Student: The target is the double-stranded RNA-binding domain (DRBM) of ribonuclease 3 from Dehalococcoides mccartyi: DYKSRLQELIQAQLQLTPRYRITNFSGPEHNRLFIAEVYAEDRVFAEGSGRSKKEAETNAAKVALQQFEN

The starting binder is a nanobody, numbered sequentially along its chain: QVQLVETGGGLVQTGGSLRLSCKASGRAVILNPLGWFRQAPGKERDFVAKINYGGTTTTYADSVKGRFTISRDNASNMVYLLMNNLKPEDTAVYYCAAWKPIDWGSTRESAVEYWGQGTQVTVSS

The two are predicted to dock like this:
Amino acid sequence: DYKSRLQELIQAQLQLTPRYRITNFSGPEHNRLFIAEVYAEDRVFAEGSGRSKKEAETNAAKVALQQFEN
Amino acid sequence: QVQLVETGGGLVQTGGSLRLSCKASGRAVILNPLGWFRQAPGKERDFVAKINYGGTTTTYADSVKGRFTISRDNASNMVYLLMNNLKPEDTAVYYCAAWKPIDWGSTRESAVEYWGQGTQVTVSS
């Protein structure tokens, strides 16, 4: 949901597709914290964290939308 | 190629008004928070005002609150600073600024990714 909404905004305004990358993680295998960045070209829009890579990416997208629209 | 180009600076009497404009060019800054800093002679560059892409969140330095209004037109990629009730202490070079998206919550100079060349505002007695 957040990833799709962010993609729509970035594609409409910048004609780019947002990409995600995991920039850090820590903790034991069963309790790992992931940090993700969302970016396009070389410009980082936001970061987010989560207990899985998917959660971290979704939270990065959420933070980016909040910054742009709220 | 990001460019921020300021216009509208000039000489104005105390109590007067002036509207600054900044044209933001470049796809890379369309969604960025935009705003203004100013630098008086012999002083550091100080935050004045900023506005997010959606236009829903504005932030002002305490010294200009109630007198200055920032606005943004995303169709033309313009940001404006309407300065009312100007005082001699408002005399400065005013810089248009585009924030790093990830640092949008900061009012520090280090949060700014792109700067304009500046426009002089002089407020006389």

How does it sit?

Tutor: Structures and binding effects here all come from computation, with nothing measured. The binder's CDR1 loop lies against the target's helical L9, Q13 and L14 and reaches strand residue R43. CDR2 meets Q13 and the chain's end, F68 to N70. CDR3 covers the strand around F45 and touches helical Q67.

Student: The first round is I30L+G54Q+W104F. The binder's I30 rests on the target's L14, G54 hydrogen-bonds backbone to backbone with F68, and W104 lies against Q67. Does affinity improve?

Tutor: No, predicted affinity is poorer, with no reliable pose. Glutamine may crowd the close backbone approach that glycine allows, but any of the replacements could be responsible.

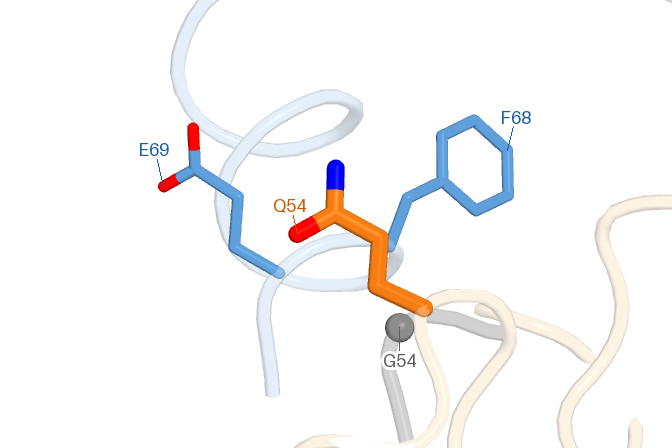
G54Q near the target's F68 and E69, with the old side chain gray, the new one orange and target residues blue. These views use one predicted model apiece and draw its polar contacts as dashes; the discussion ignores those that don't recur across predictions.

Student: Back on the starting design, N52 in CDR2 only grazes the target's Q67 to N70. Does the nanobody bind better with N52F?

Tutor: No, it is predicted to bind worse, and its placement is uncertain. Light contact need not mean room for a ring.

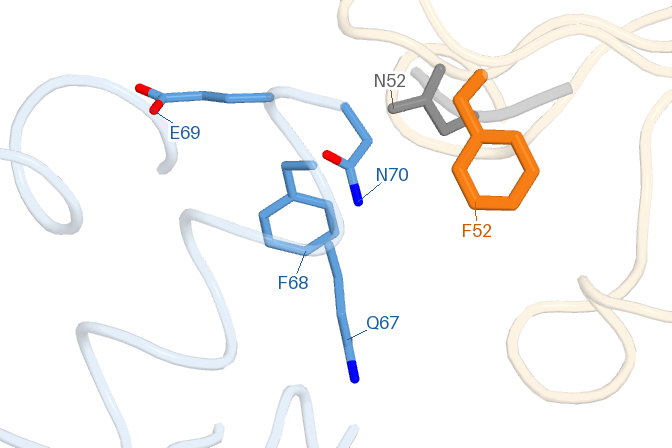
N52F beside the target's Q67 to N70.

Student: Take R27L+N52L+W104S. Besides N52 and W104, this changes CDR1's R27, which lies on the target's L14 and hydrogen-bonds to its backbone and to Q15. Does it bind less well?

Tutor: Yes, less well in the prediction, without a dependable pose. Leucine cannot make arginine's side-chain hydrogen bonds, and serine lacks tryptophan's broad face; either could matter.

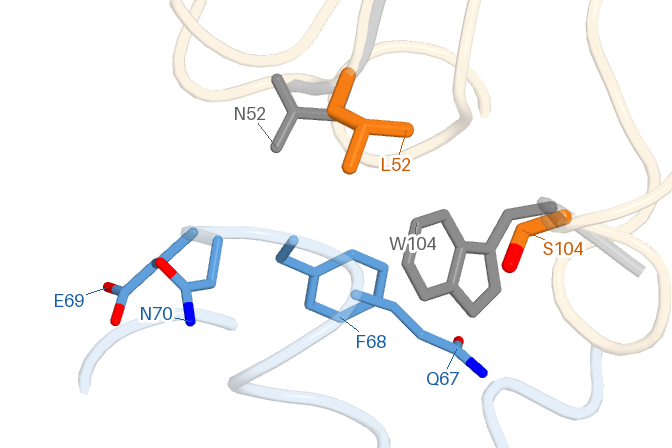
N52L and W104S near the target's Q67 to N70, overlaid on the earlier pose.

Student: In CDR1, L31 nestles among the target's L9, Q13, L14 and F68. In CDR2, Y53 touches F68 and hydrogen-bonds to Q13. Does L31G+N52Y+Y53W raise affinity?

Tutor: No, computed affinity falls and the pose is doubtful. Glycine probably leaves that largely hydrophobic patch uncovered, though the bigger rings may contribute.

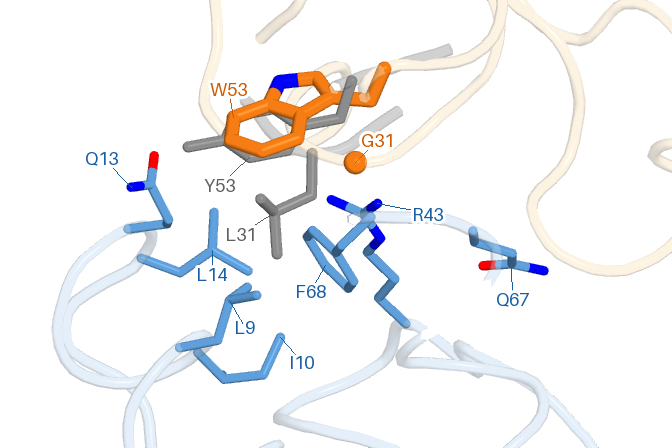
L31G and Y53W with target residues including L9, Q13, L14 and F68.

Student: T56 in CDR2 hydrogen-bonds to the target's E69 backbone, while L34 in CDR1 and S110 in CDR3 make no lasting contact. Is binding better with L34M+T56S+S110D?

Tutor: Yes, it is predicted to be better, making this the best design so far. S56 bonds to the target's N70 backbone, the binder's T57 adds a backbone bond there, and W104 gains a hydrogen bond to Q67, although CDR1 loses some contacts. M34 and D110 make no steady contact. Serine's smaller size may let CDR2 settle, but its share is not isolated.

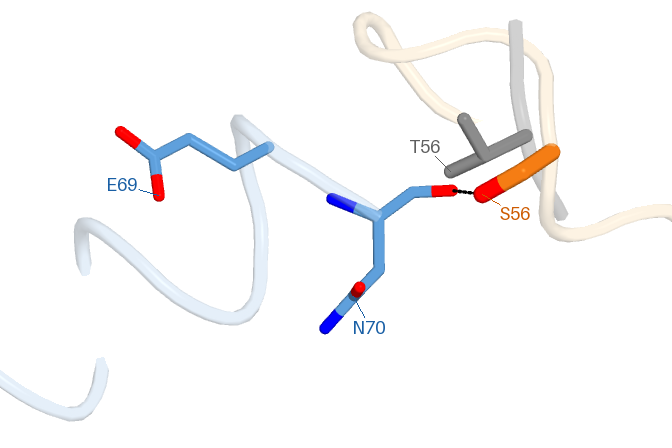
T56S beside the target's E69 and N70.

Student: With those carried forward, R27 lies along the target's Q13 to Q15, and A28's backbone bonds to R43. In CDR3, P101 touches F45 and F68 and bonds to Q67 through its backbone. Does R27S+A28F+P101W weaken binding?

Tutor: Yes, greatly in the prediction, and no clear pose emerges. Tryptophan may be too large for proline's niche and removes its backbone restraint.

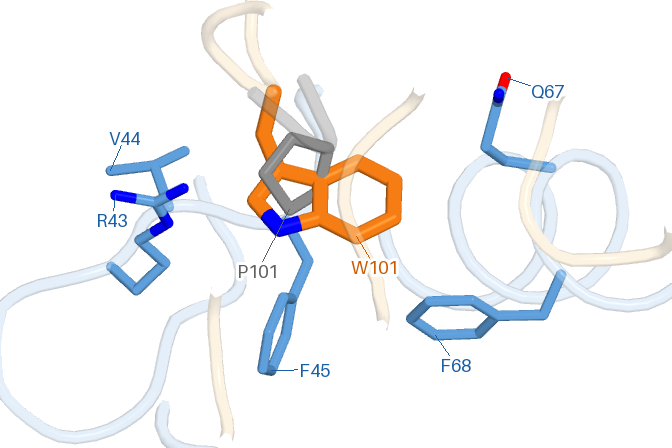
P101W among the target's R43 to F45, Q67 and F68.

Student: L31F+G55S+Y114T alters L31 in its patch, CDR2's G55, which brushes the target's N70, and CDR3's Y114, now without steady contact. Is affinity higher?

Tutor: No, modelled affinity is far poorer, with an unresolved pose. Phenylalanine is hydrophobic like leucine, but its shape may not fit.

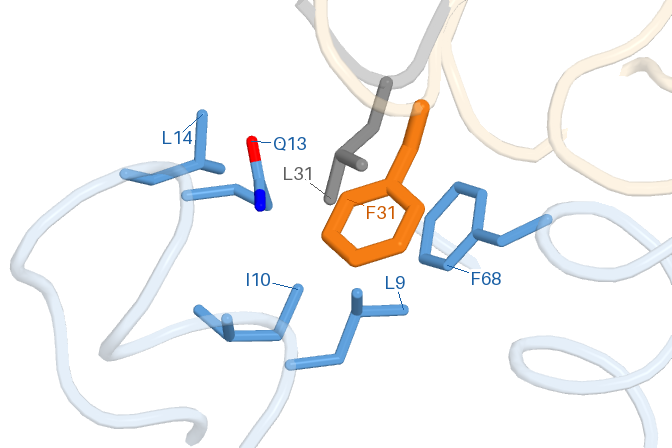
L31F near the target's L9, Q13, L14 and F68, overlaid on the earlier pose.

Student: R27K+L31F+I102L changes R27 and L31 again, plus CDR3's I102, which rests on the target's V44 and F45. Does it bind better?

Tutor: No, it is expected to bind far worse, again with no trustworthy pose. L31F recurs, which casts suspicion on it without proving it responsible.

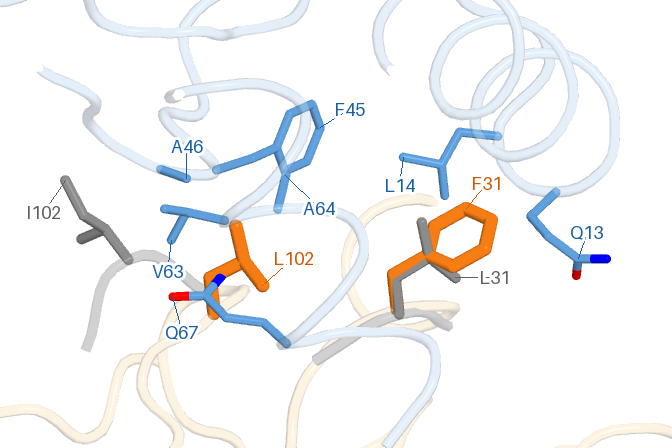
L31F and I102L near the target's L14, F45 and Q67, overlaid on the earlier pose.

Student: Does I102D alone, at that same strand contact, bind less well?

Tutor: Yes, far less well by prediction, and the pose is unclear. Putting a charge against nonpolar residues likely costs both packing and hydration.

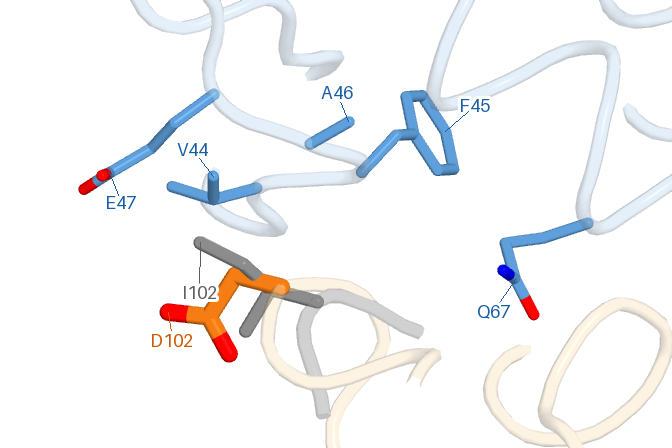
I102D by the target's V44 to E47 and Q67.

Student: Y114 has no persistent target contact. Does Y114D improve affinity?

Tutor: No, predicted affinity drops sharply, with no reliable placement. The contacts don't explain this; the tyrosine may support CDR3's shape.

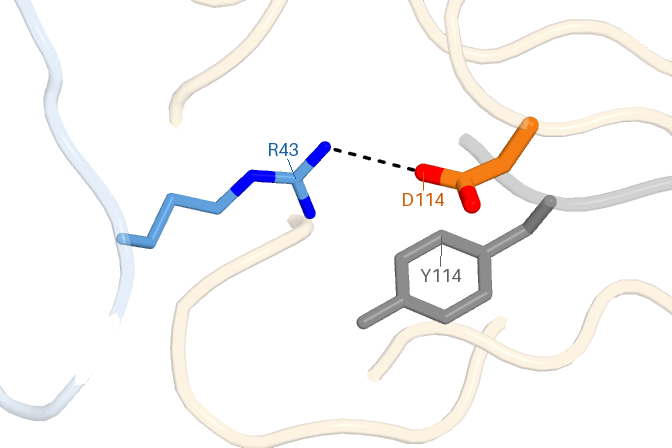
Y114D and the target's R43.

Student: L31V+P101F+W104N changes the binder residues against the target's L14 patch, F45 and Q67, respectively. Is binding better?

Tutor: No, it is computed to be worse, with an uncertain pose. Valine and asparagine offer less packing surface, while phenylalanine may crowd proline's space.

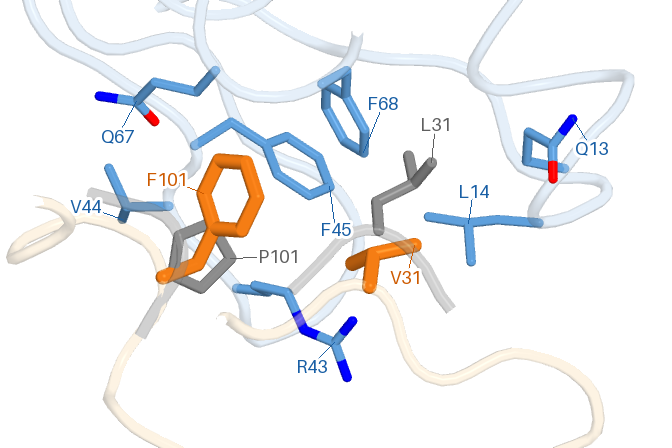
P101F and L31V with target residues including L14, F45 and F68.

Student: R27T+W104T+E113I replaces R27 by the target's Q13 to Q15, W104 on Q67, and CDR3's E113, which forms a salt bridge with R43. Does binding weaken?

Tutor: Yes, greatly in the model, which finds no convincing pose. Threonines have less reach and isoleucine cannot pair with a charge, but these effects are inseparable here.

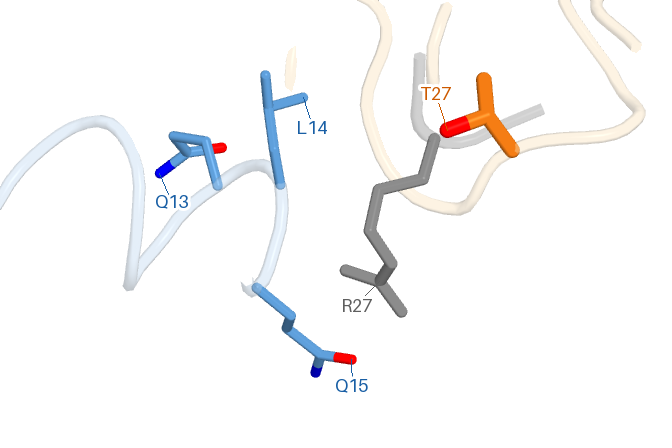
R27T near the target's Q13 to Q15, overlaid on the earlier pose.

Student: Y53 lies against the target's Q13 and F68, P101 against F45 and F68, and Y114 has no steady partner. Does Y53Q+P101S+Y114F give better affinity?

Tutor: No, expected affinity is far poorer, and the placement is doubtful. Losing both rings that meet the target's F68 is a plausible cause.

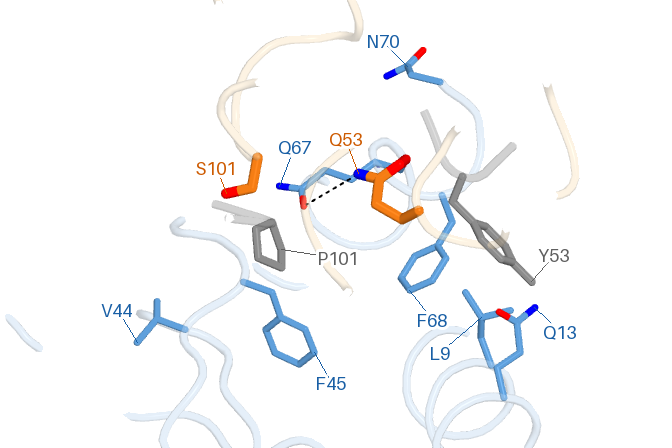
P101S and Y53Q with target residues including Q13, F45 and F68.

Student: G105 in CDR3 makes no lasting target contact. Does the nanobody bind better with G105L?

Tutor: Yes, far better in the prediction, so this becomes the best design so far. L105 has no steady contact either. The binder's R27 trades packing along Q13 to Q15 for a bond to L14's backbone and a salt bridge with the target's E41, and I30 regains L14. Leucine may stiffen CDR3, but that is an inference.

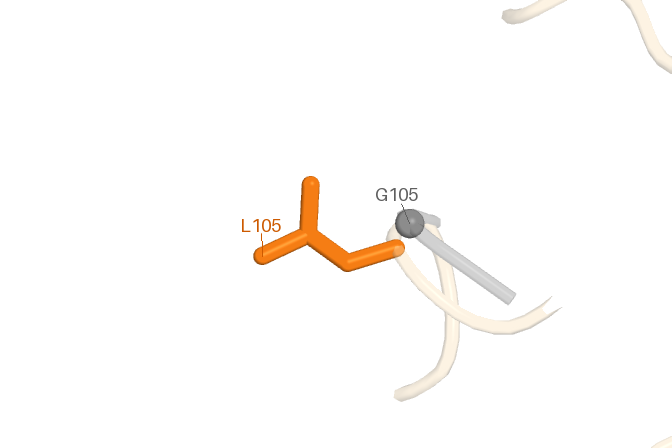
G105L, with no target residue close enough to draw.

Student: Keeping L105, consider Y53W+T57N+I102L. Y53 bonds to the target's Q13 and touches F68, T57 bonds to N70's backbone, and I102 rests on V44 and A46. Does it bind less well?

Tutor: Yes, far less well, as modelled. W53 reaches the target's L6, L9 and I10 and bonds to Q67 instead of Q13, while L102 keeps isoleucine's partners. N57 loses N70 and merely brushes E69, and the binder's A28 and I30 lose their backbone bonds to R43. The extra packing apparently cannot repay those losses.

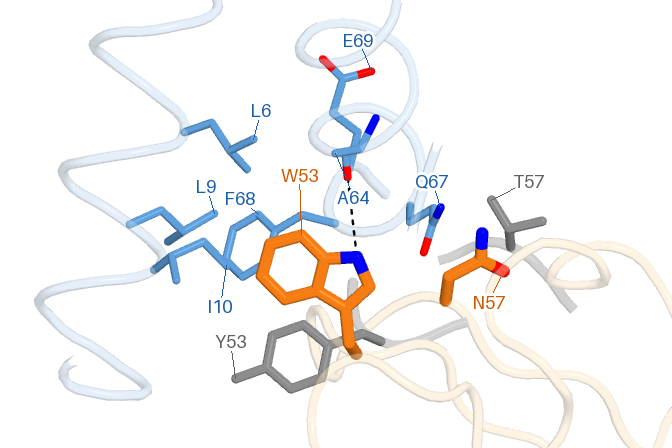
Y53W and T57N with target residues including L6, L9, I10, F68 and E69.

Student: R27 bonds to the target's L14 backbone, touches L16 and pairs with E41. CDR1's N32 bonds to R43, and CDR3's W99 has no steady contact. Does R27K+N32S+W99F raise affinity?

Tutor: Yes, predicted affinity is better, giving a new best design so far. K27 keeps the backbone bond and lies on L14 and L16, without the salt bridge. S32 still bonds to R43, and F99 has no steady partner. The contacts don't reveal which replacement helps.

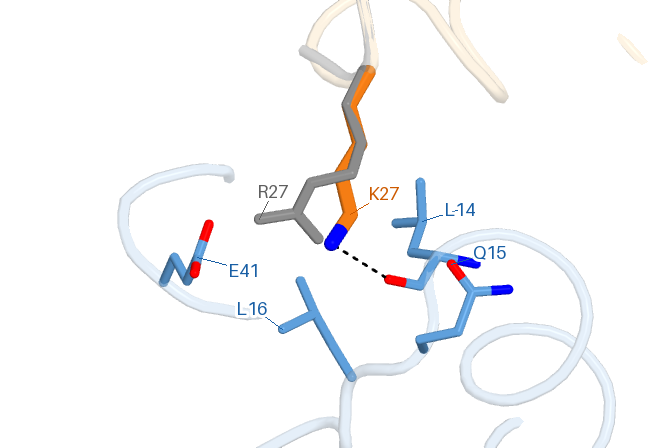
R27K beside the target's L14 to L16 and E41.

Student: On that design, G54 still bonds to the target's F68 backbone. Is binding better with G54T?

Tutor: No, it is predicted to be far worse. T54 presses on the target's E69 and loses the F68 bond. The binder's S56 and T57 lose their backbone-to-backbone bonds with N70, and W104 loses V63. A side chain here seems to displace CDR2, consistent with the G54Q round.

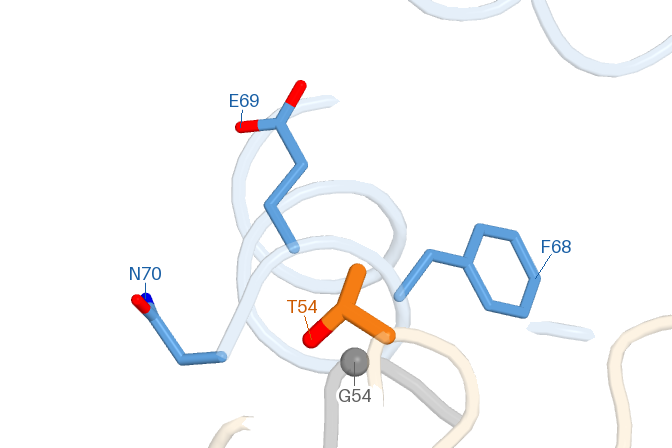
G54T beside the target's F68 to N70.

Student: I30 touches the target's L14 and bonds to R43 through its backbone, N52 skims Q67 and N70, and I102 lies on V44 and A46. Does I30V+N52L+I102F bind less well?

Tutor: Yes, far less well by computation, with no dependable pose. Added bulk at 52 or 102 may interfere, or valine may fall short of L14.

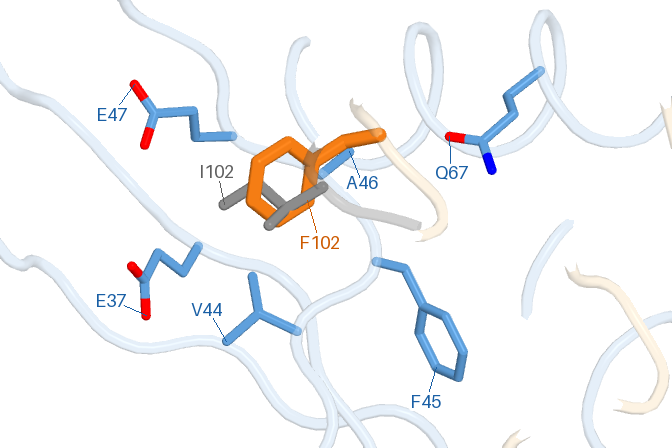
I102F near the target's E37, V44 to E47 and Q67.

Student: Which design is best overall?

Tutor: The one carrying R27K+N32S+L34M+T56S+W99F+G105L+S110D, predicted to bind far better than the start, with a confidently modelled interface: QVQLVETGGGLVQTGGSLRLSCKASGKAVILSPMGWFRQAPGKERDFVAKINYGGSTTTYADSVKGRFTISRDNASNMVYLLMNNLKPEDTAVYYCAAFKPIDWLSTREDAVEYWGQGTQVTVSS

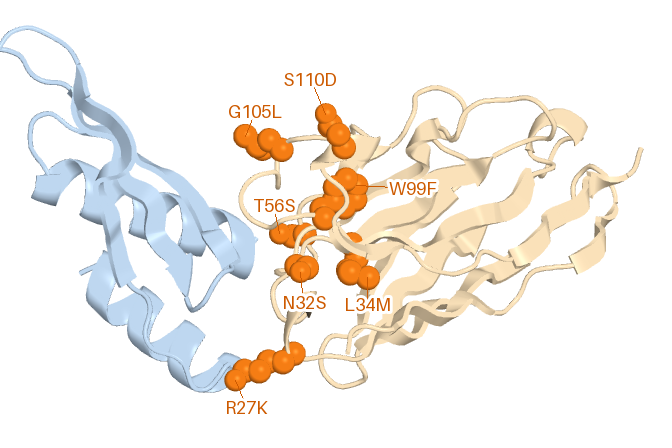
The final complex, with the target pale blue, the binder pale orange and changed side chains as orange spheres.

Student: What does this target want from a binder?

Tutor: The predictions favor leucine at binder position 31 on the target's L9, L14 and F68 patch, flanked by I30 and Y53, with a long, positive side chain at 27. They favor hydrogen bonds to the target's R43 from the backbone at 28 and 30 and a small polar residue at 32. CDR2 does best with glycine at 54 and small hydroxyl residues at 56 and 57, following the target's backbone from F68 to N70. In CDR3, they favor P101 on F45, an aliphatic residue at 102 on the strand, W104 against the helix, and leucine at 105 despite its lack of contact.

They disfavor bulky hydrophobic residues at 52, a side chain at 54, and aspartate at 102 or 114. Preferences drawn from combined replacements remain less certain than those tested singly.